Side-chain swaps in an antibody Fv against shikimate kinase

The target was shikimate kinase: MKQEAHAFNLVNPSQLSFRAPKTIVLVGLMGAGKTSIGRRLAKRLEIDFFDSDHEVEVAAGCPIKEIFNVYGEEAFRVGEFRVINRLLDQQTHVLATGGGSFMEEKTRNIIKQKAISVWLKADIDTLVARVSRRTDRPLLEDAGAHHDVLSQLINERYPVYEAADVIVDTFDEPTNTTVDRVIVSLAEYIRDRFPKDYVLKSI

The starting Fv, numbered sequentially along each chain, was: VH: QVQLVQSGAEVKKPGASVKVSCKASGYTFTSYYFEWVRQAPRQGLEWMGEIYPYDGTTRLNQKFKDRVTMTRDTSTSTVYMELSSLRSEDTAVYYCAREWDPRIIQYWGQGTLVTVSS VL: DIVMTQTPLSLSVTPGQPASISCRSSQSLFQGGGDIFLYWYLHKPGQPPQLLIYEADLQASGVPDRFSGSGSGTDFTLKISRVEAEDVGVYYCMQWSEYPPTFGGGTKVEIK

A model of the two together, with the target as the first chain:
Amino acid sequence: MKQEAHAFNLVNPSQLSFRAPKTIVLVGLMGAGKTSIGRRLAKRLEIDFFDSDHEVEVAAGCPIKEIFNVYGEEAFRVGEFRVINRLLDQQTHVLATGGGSFMEEKTRNIIKQKAISVWLKADIDTLVARVSRRTDRPLLEDAGAHHDVLSQLINERYPVYEAADVIVDTFDEPTNTTVDRVIVSLAEYIRDRFPKDYVLKSI
Amino acid sequence: QVQLVQSGAEVKKPGASVKVSCKASGYTFTSYYFEWVRQAPRQGLEWMGEIYPYDGTTRLNQKFKDRVTMTRDTSTSTVYMELSSLRSEDTAVYYCAREWDPRIIQYWGQGTLVTVSS
Amino acid sequence: DIVMTQTPLSLSVTPGQPASISCRSSQSLFQGGGDIFLYWYLHKPGQPPQLLIYEADLQASGVPDRFSGSGSGTDFTLKISRVEAEDVGVYYCMQWSEYPPTFGGGTKVEIK
């Protein structure tokens, strides 16, 4: 017979938390909110946050743009894999990844082995709005160019992102509303896949 | 490690121009936007505009657009703000600052006092 | 331009006690895309401004945990759980939901 601790003690989603059994890796396109959501998710779960692009820059001693210009994309992807692999061996944290990292099969395989992946899935209009606000470019001009680039990336990458462990739809809404939805989806996934490890919390 | 060093204080007459420099070190100069912010005596902070040193693209506060010019010199890792047709209300401390991430201003120069008096 | 209104204009605090600063924007800072471009700066005498809080509720690097931000829409709050002597200065909120970014009028924090 099941007893009182079997299910979540549901409170307001903004107060819900859990103990993460593995590093949580956020995947998705630019503009999906990986960094913004990831920082708040990590704060909510009381664990560290890392950004793989930042960690690649630290390891290389220069911006990613210069890595591409000097050494090319293939060299960047090799370095990116090494950085992510090293990070995944550290204490449990939230890891935001670059939009192209999950496309690399080697990187996808170590994430599947060592972490819980979350795809932050947004529609094209949401992605365009977020990218346009962050780039400080004239909105109309940037929005048009971003739409074409993002549409192409959706066609190429969304089929691969389906391999993520958890898929969370994101909308044009406050970031903490999306974080609440990520927390709920992750708690459900952890309950189903890691029943010995899940621990209900209210913050 | 990131360091922004501004040019020294200036005294100008109304109608003149002033050009404030900001020399950057400790990072890749062209990779980050620079912001210019001023503070008049007993007043709050006011954003004047920004420049992206990679290509020289600027965005200027409409309040100043006809009087402010922002430029950079990549060979010396220096950005400049020039304010023309100076008025007494332009008396202020002028700061250069650098973003850390888009729209997040983290690193500031020491400030440059510009005094406009007749 | 978005107007940022801060209250109170000044605040005298006994060391070790909490402090709270309010910031109200003339229009919602949430306009789509999910992010809240609201920031808190501390301007100490003789120093340039220092970023404390970005995106309404995230602490900048090196900022003590006693500083926290909250709010959404038009109403935002900076809290200091225990004020210390080093916290003296003028606190500014800033929005960058749209250009131009604009600052509040400031709140001067002093120690009693």

All structures and changes in binding were computed, and none was checked by experiment.

The first variant combined heavy-chain R59I with light-chain G33E. R59 had hydrogen-bonded to the backbone of target D136, and the G33 backbone to target R130 and D172. Predicted affinity decreased, so the starting design remained the baseline. No reliable complex emerged; losing the arginine's bond or crowding the glycine's site may have been responsible.

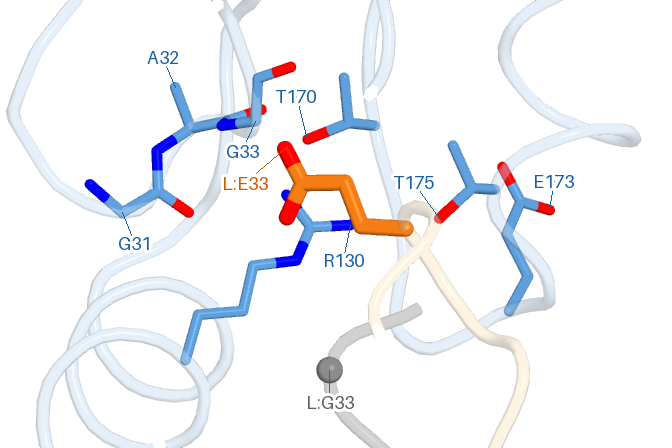
Light-chain G33E overlaid on the baseline pose, with the old residue gray, the new one orange and target residues, including R130, E173 and T175, blue. Here and below, any dashes link polar atoms that lie close in one sampled model; the text goes by what most predictions agree on, which may be fewer bonds.

Heavy-chain Y54W and W100Y exchanged aromatics that had rested on target K65 and grazed target R39, respectively. Affinity was estimated to be close to the baseline's, and neither swap was kept. W54 found no steady partner, Y100 lay against target H54, and light-chain D35 lost its hydrogen bond to target S36. Gains and losses may have cancelled.

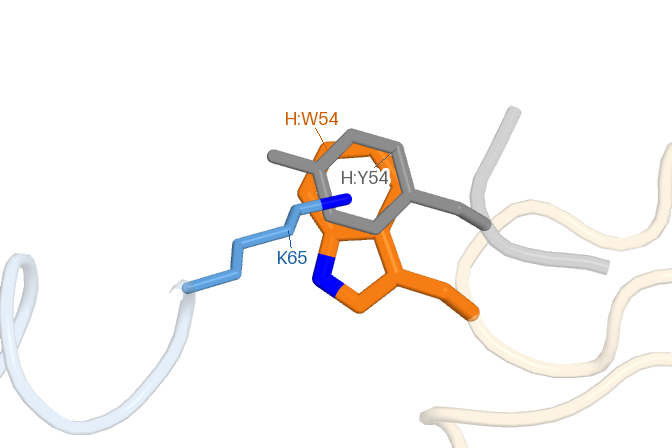
Heavy-chain Y54W beside target K65.

Heavy-chain D101W came with light-chain G32R. D101 had brushed target R39, while the G32 backbone had hydrogen-bonded to target R133. Carrying both, the binder was expected to attach less firmly. Its placement was uncertain, but removing an acid and adding a base plausibly suited this arginine-rich surface poorly.

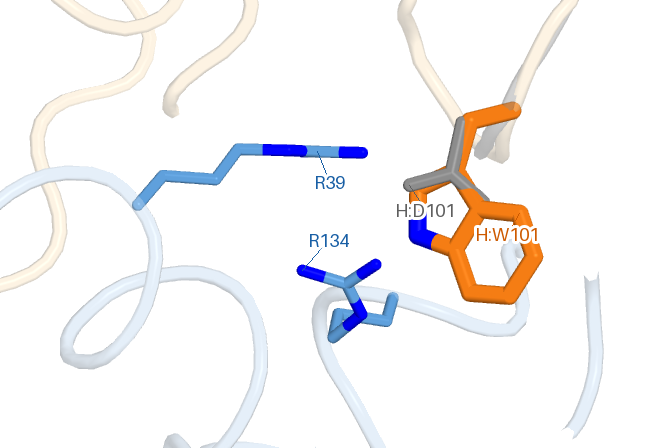
Heavy-chain D101W overlaid on the baseline pose near target R39 and R134.

Light-chain G34Q altered a CDR-L1 glycine whose backbone had hydrogen-bonded to target T175. Following the swap, modelled binding was reduced, with no dependable pose. Glycine permits close approaches and unusual backbone angles, and the loop may have needed either here.

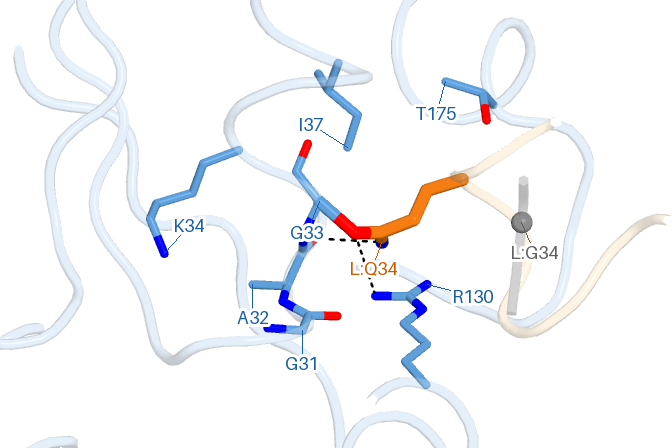
Light-chain G34Q near target K34, I37, R130 and T175.

A smaller replacement, light-chain G34S, accompanied heavy-chain Y52D, which removed a CDR-H2 ring in faint contact with target R137. The pair appeared detrimental to predicted binding. No trustworthy contacts were available to separate the swaps, though even serine may have hindered the approach to target T175.

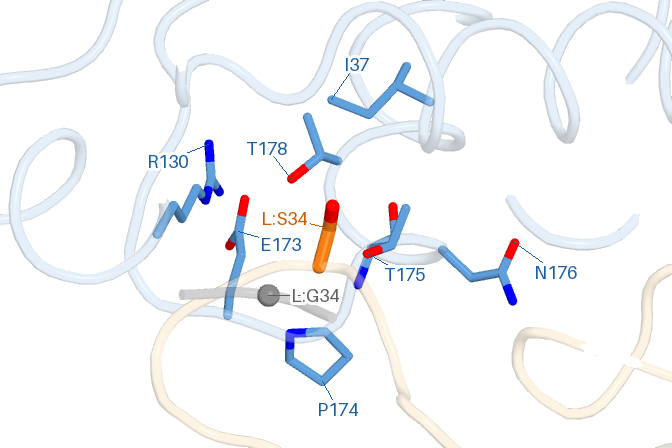
Light-chain G34S overlaid on the baseline pose near target R130, P174 and T175.

Light-chain F30Y added a hydroxyl to a CDR-L1 ring that had lain against target E173 and P174. Here the swap raised predicted binding, and the variant became the baseline. Y30 still leaned on E173 and now hydrogen-bonded to the target's D172 side chain and the backbone of D172 and E173. The likely benefit was polar anchoring without giving up the ring.

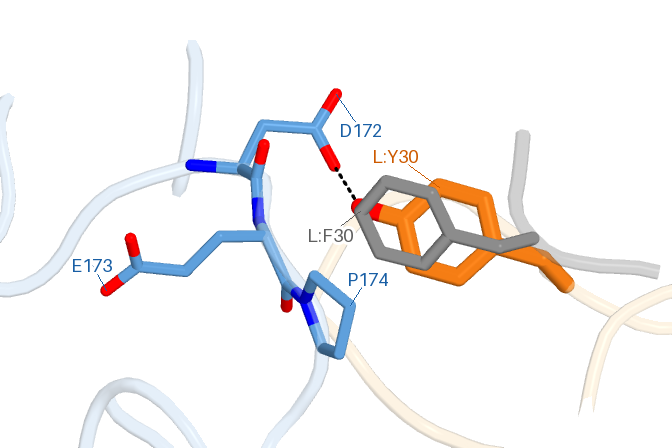
Light-chain F30Y with target D172, E173 and P174.

Light-chain F37H changed another CDR-L1 ring, which sat against target R134 in the new baseline. Computed affinity decreased sharply, and the binder could not be placed reliably. A smaller, more polar histidine probably offered the arginine a poorer packing surface.

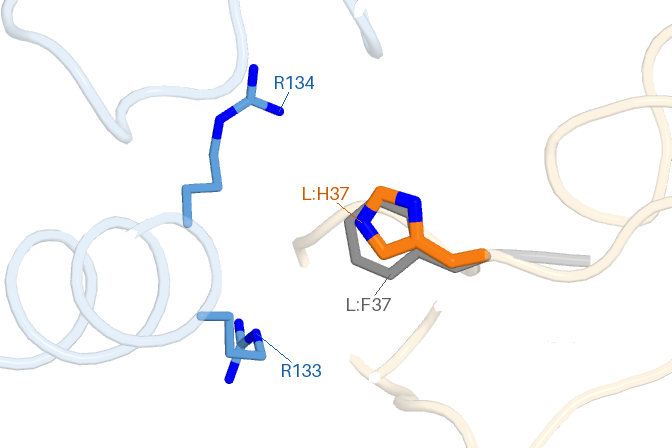
Light-chain F37H beside target R133 and R134.

Heavy-chain D101L replaced the CDR-H3 aspartate, which by now formed a salt bridge with target R39. Affinity was estimated to be far lower than the baseline's. No convincing complex was found, but leucine cannot form that bridge, so the missing charge was the likely cause.

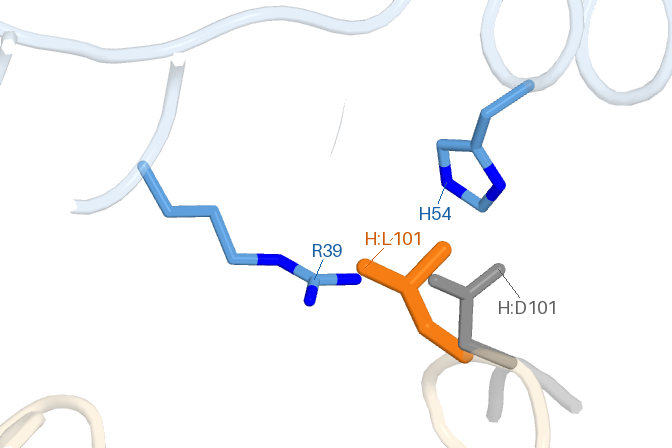
Heavy-chain D101L with target R39 and H54.

Light-chain G32D and L58T came next. G32 had skimmed target R130, R133 and D172, and L58 in CDR-L2 had packed against target R39 and R40. With these swaps, the binder was predicted to attach much less firmly, and its pose was unresolved. Aspartate may have been repelled by D172, or threonine may have been too short to cover the arginine stems.

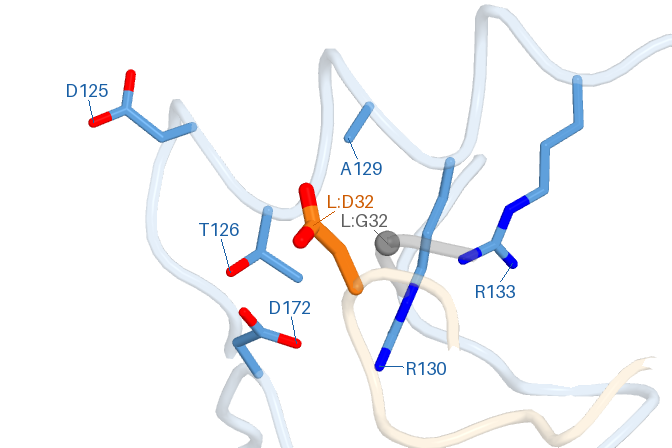
Light-chain G32D near target D125, R130, R133 and D172.

Light-chain G34A added just a methyl group to the glycine bonded to target T175. Following this swap, computed binding was reduced, with no reliable placement. That even alanine fared poorly strengthened the inference that the site needed glycine.

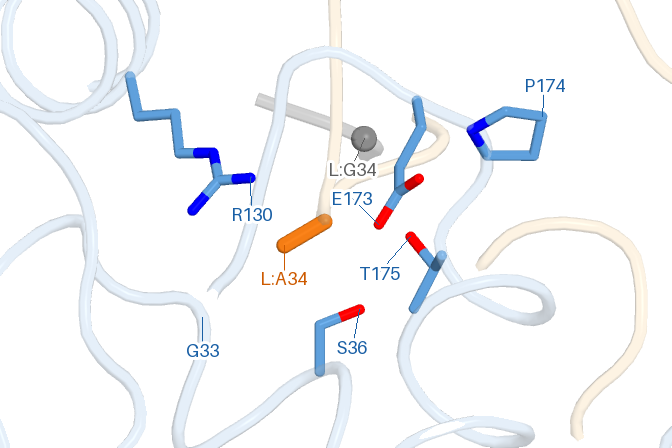
Light-chain G34A near target S36, P174 and T175.

Light-chain G34A was then paired with heavy-chain S31G, which removed a CDR-H1 side chain resting on target P63. The combination appeared detrimental to modelled binding and gave no clear pose. G34A alone could have accounted for this, leaving the effect of S31G unknown.

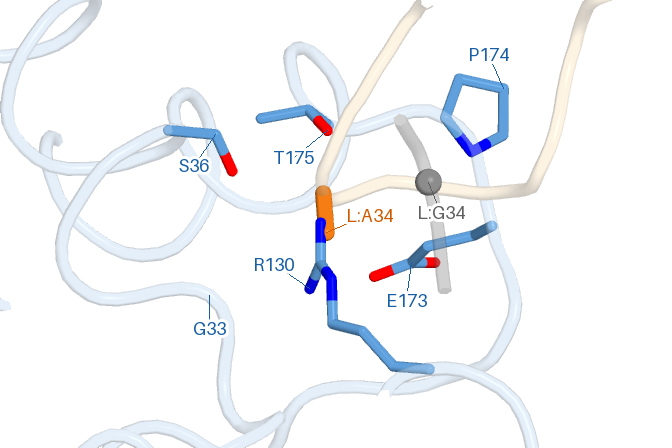
Light-chain G34A overlaid on the baseline pose near target S36, R130 and T175.

Light-chain Q31S and G34S altered a glutamine lying along target R133 and the glycine at target T175. Here the swaps lowered predicted binding greatly. The new contacts were uncertain, but lost glutamine packing may have compounded the cost of replacing glycine.

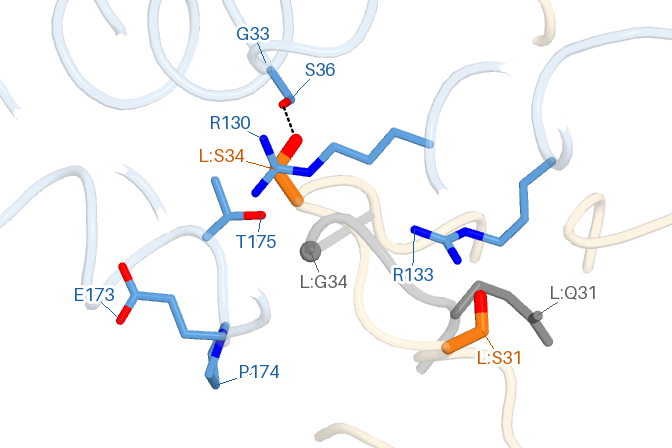
Light-chain Q31S and G34S near target R130, R133 and T175.

Heavy-chain Y33F was combined with light-chain G32M. Y33 had packed against target R137, while G32 had only grazed target R130, R133 and D172. Predicted affinity increased greatly, and both swaps entered the baseline. F33 kept the R137 contact, and M32 lay across target D125, A129 and D172 while its backbone hydrogen-bonded to R133. Light-chain G34 lost its bond to the backbone of target T175, and light-chain D35 lost its links to target S36 and R134. Packing by the flexible, uncharged methionine plausibly outweighed these losses, although neither swap was tested alone.

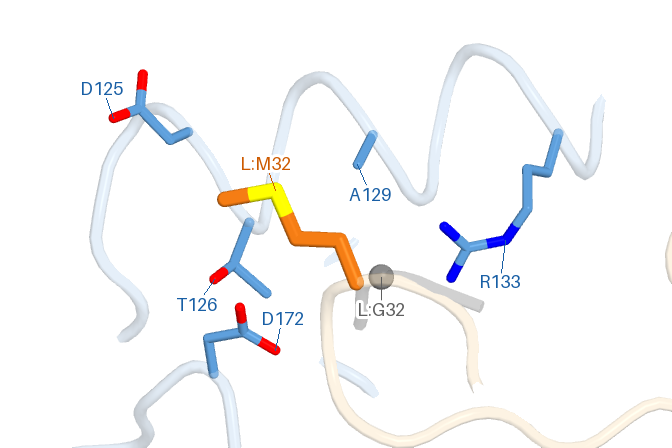
Light-chain G32M with target D125, A129, R133 and D172.

Heavy-chain T28I was tried with light-chain G34A. T28 had hydrogen-bonded to the backbone of target G61, and G34 had retained a hydrogen bond to target T175. Affinity was estimated to be far below the baseline's, with no dependable pose. Isoleucine lacks threonine's hydroxyl, which may have added to the penalty already seen for G34A.

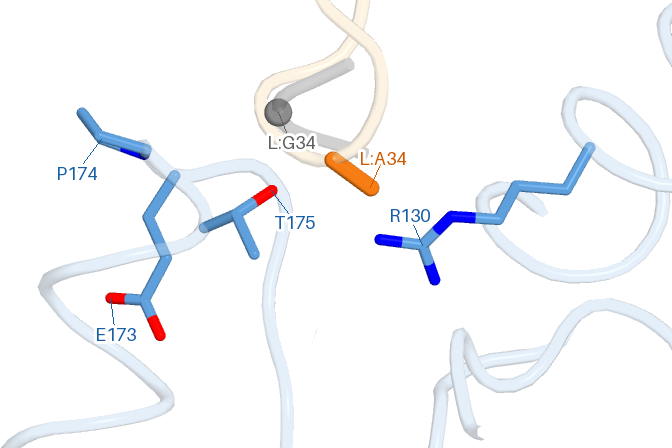
Light-chain G34A overlaid on the baseline pose near target R130, P174 and T175.

Heavy-chain F29G and light-chain W96H replaced large aromatics. F29 had made no steady target contact, and W96 in CDR-L3 had only brushed target R137. The pair appeared beneficial to predicted binding and joined the baseline. Neither new residue touched the target steadily, heavy-chain T28 lost its bond to target G61, and light-chain F37 no longer packed against target R133. The contacts did not explain the gain.

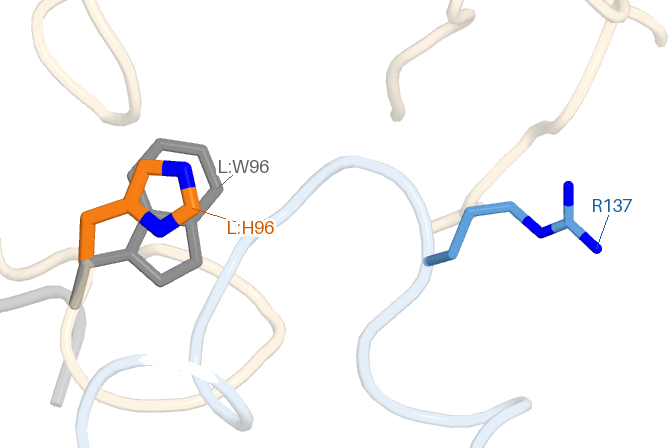
Light-chain W96H with target R137.

Heavy-chain S31G and light-chain L58V trimmed side chains that had rested on target P63 and on target R39 and R40, respectively. Carrying them, the binder was expected to attach far less firmly. G31 scarcely reached P63, and V58 kept only R40. Light-chain Q59 gained a hydrogen bond to target K43, but light-chain D57 lost its own, and light-chain Y30 stopped packing against target E173. Thinner packing at either swapped site may have loosened the fit.

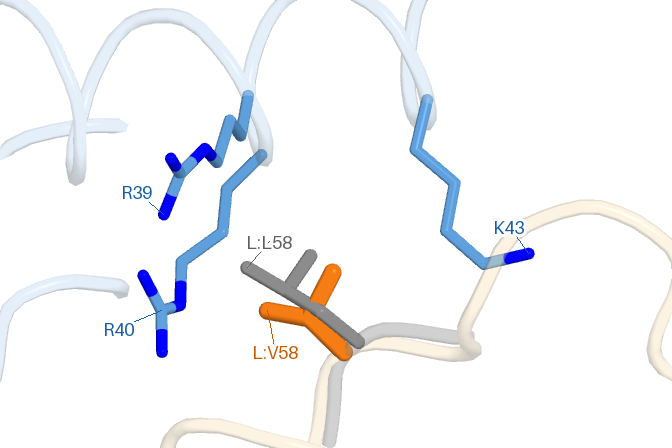
Light-chain L58V with target R39, R40 and K43.

The best design carried heavy-chain F29G and Y33F with light-chain F30Y, G32M and W96H, and was predicted to bind far better than the start: VH: QVQLVQSGAEVKKPGASVKVSCKASGYTGTSYFFEWVRQAPRQGLEWMGEIYPYDGTTRLNQKFKDRVTMTRDTSTSTVYMELSSLRSEDTAVYYCAREWDPRIIQYWGQGTLVTVSS VL: DIVMTQTPLSLSVTPGQPASISCRSSQSLYQMGGDIFLYWYLHKPGQPPQLLIYEADLQASGVPDRFSGSGSGTDFTLKISRVEAEDVGVYYCMQHSEYPPTFGGGTKVEIK

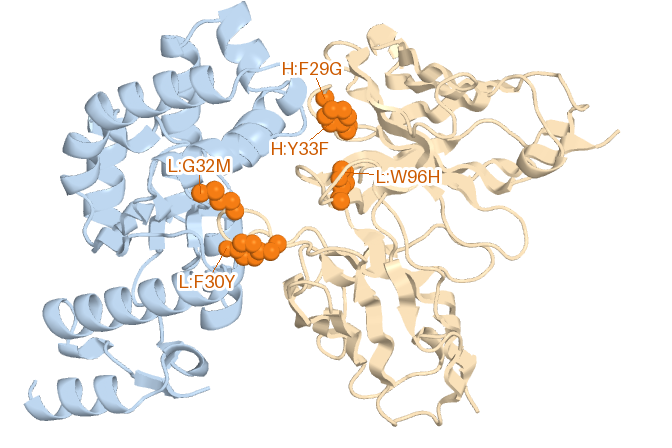
The final complex, with the target pale blue, the binder pale orange and side chains that differ from the start as orange spheres.

Against this target, the predictions favored a closely fitted light-chain CDR-L1: tyrosine at 30 to bond with target D172 and E173, methionine at 32 to pack near target A129, glycines at 33 and 34 to bring the backbone to target R130 and T175, and phenylalanine over histidine at 37. Around target R39 and R40, they favored acids combined with nonpolar packing. Heavy-chain D101 paired with R39, the unvaried light-chain E55 and D57 paired with R40, and light-chain L58 covered both arginines. On the heavy chain, phenylalanine sufficed at 33, and a joint aromatic exchange at 54 and 100 was tolerated.

The predictions argued most directly against replacing light-chain G34, putting histidine at light-chain 37 or removing the charge at heavy-chain 101. Charged residues at light-chain 32 or 33 and shorter ones at light-chain 58 also looked best avoided, though that evidence, like the support for methionine, came only from paired swaps.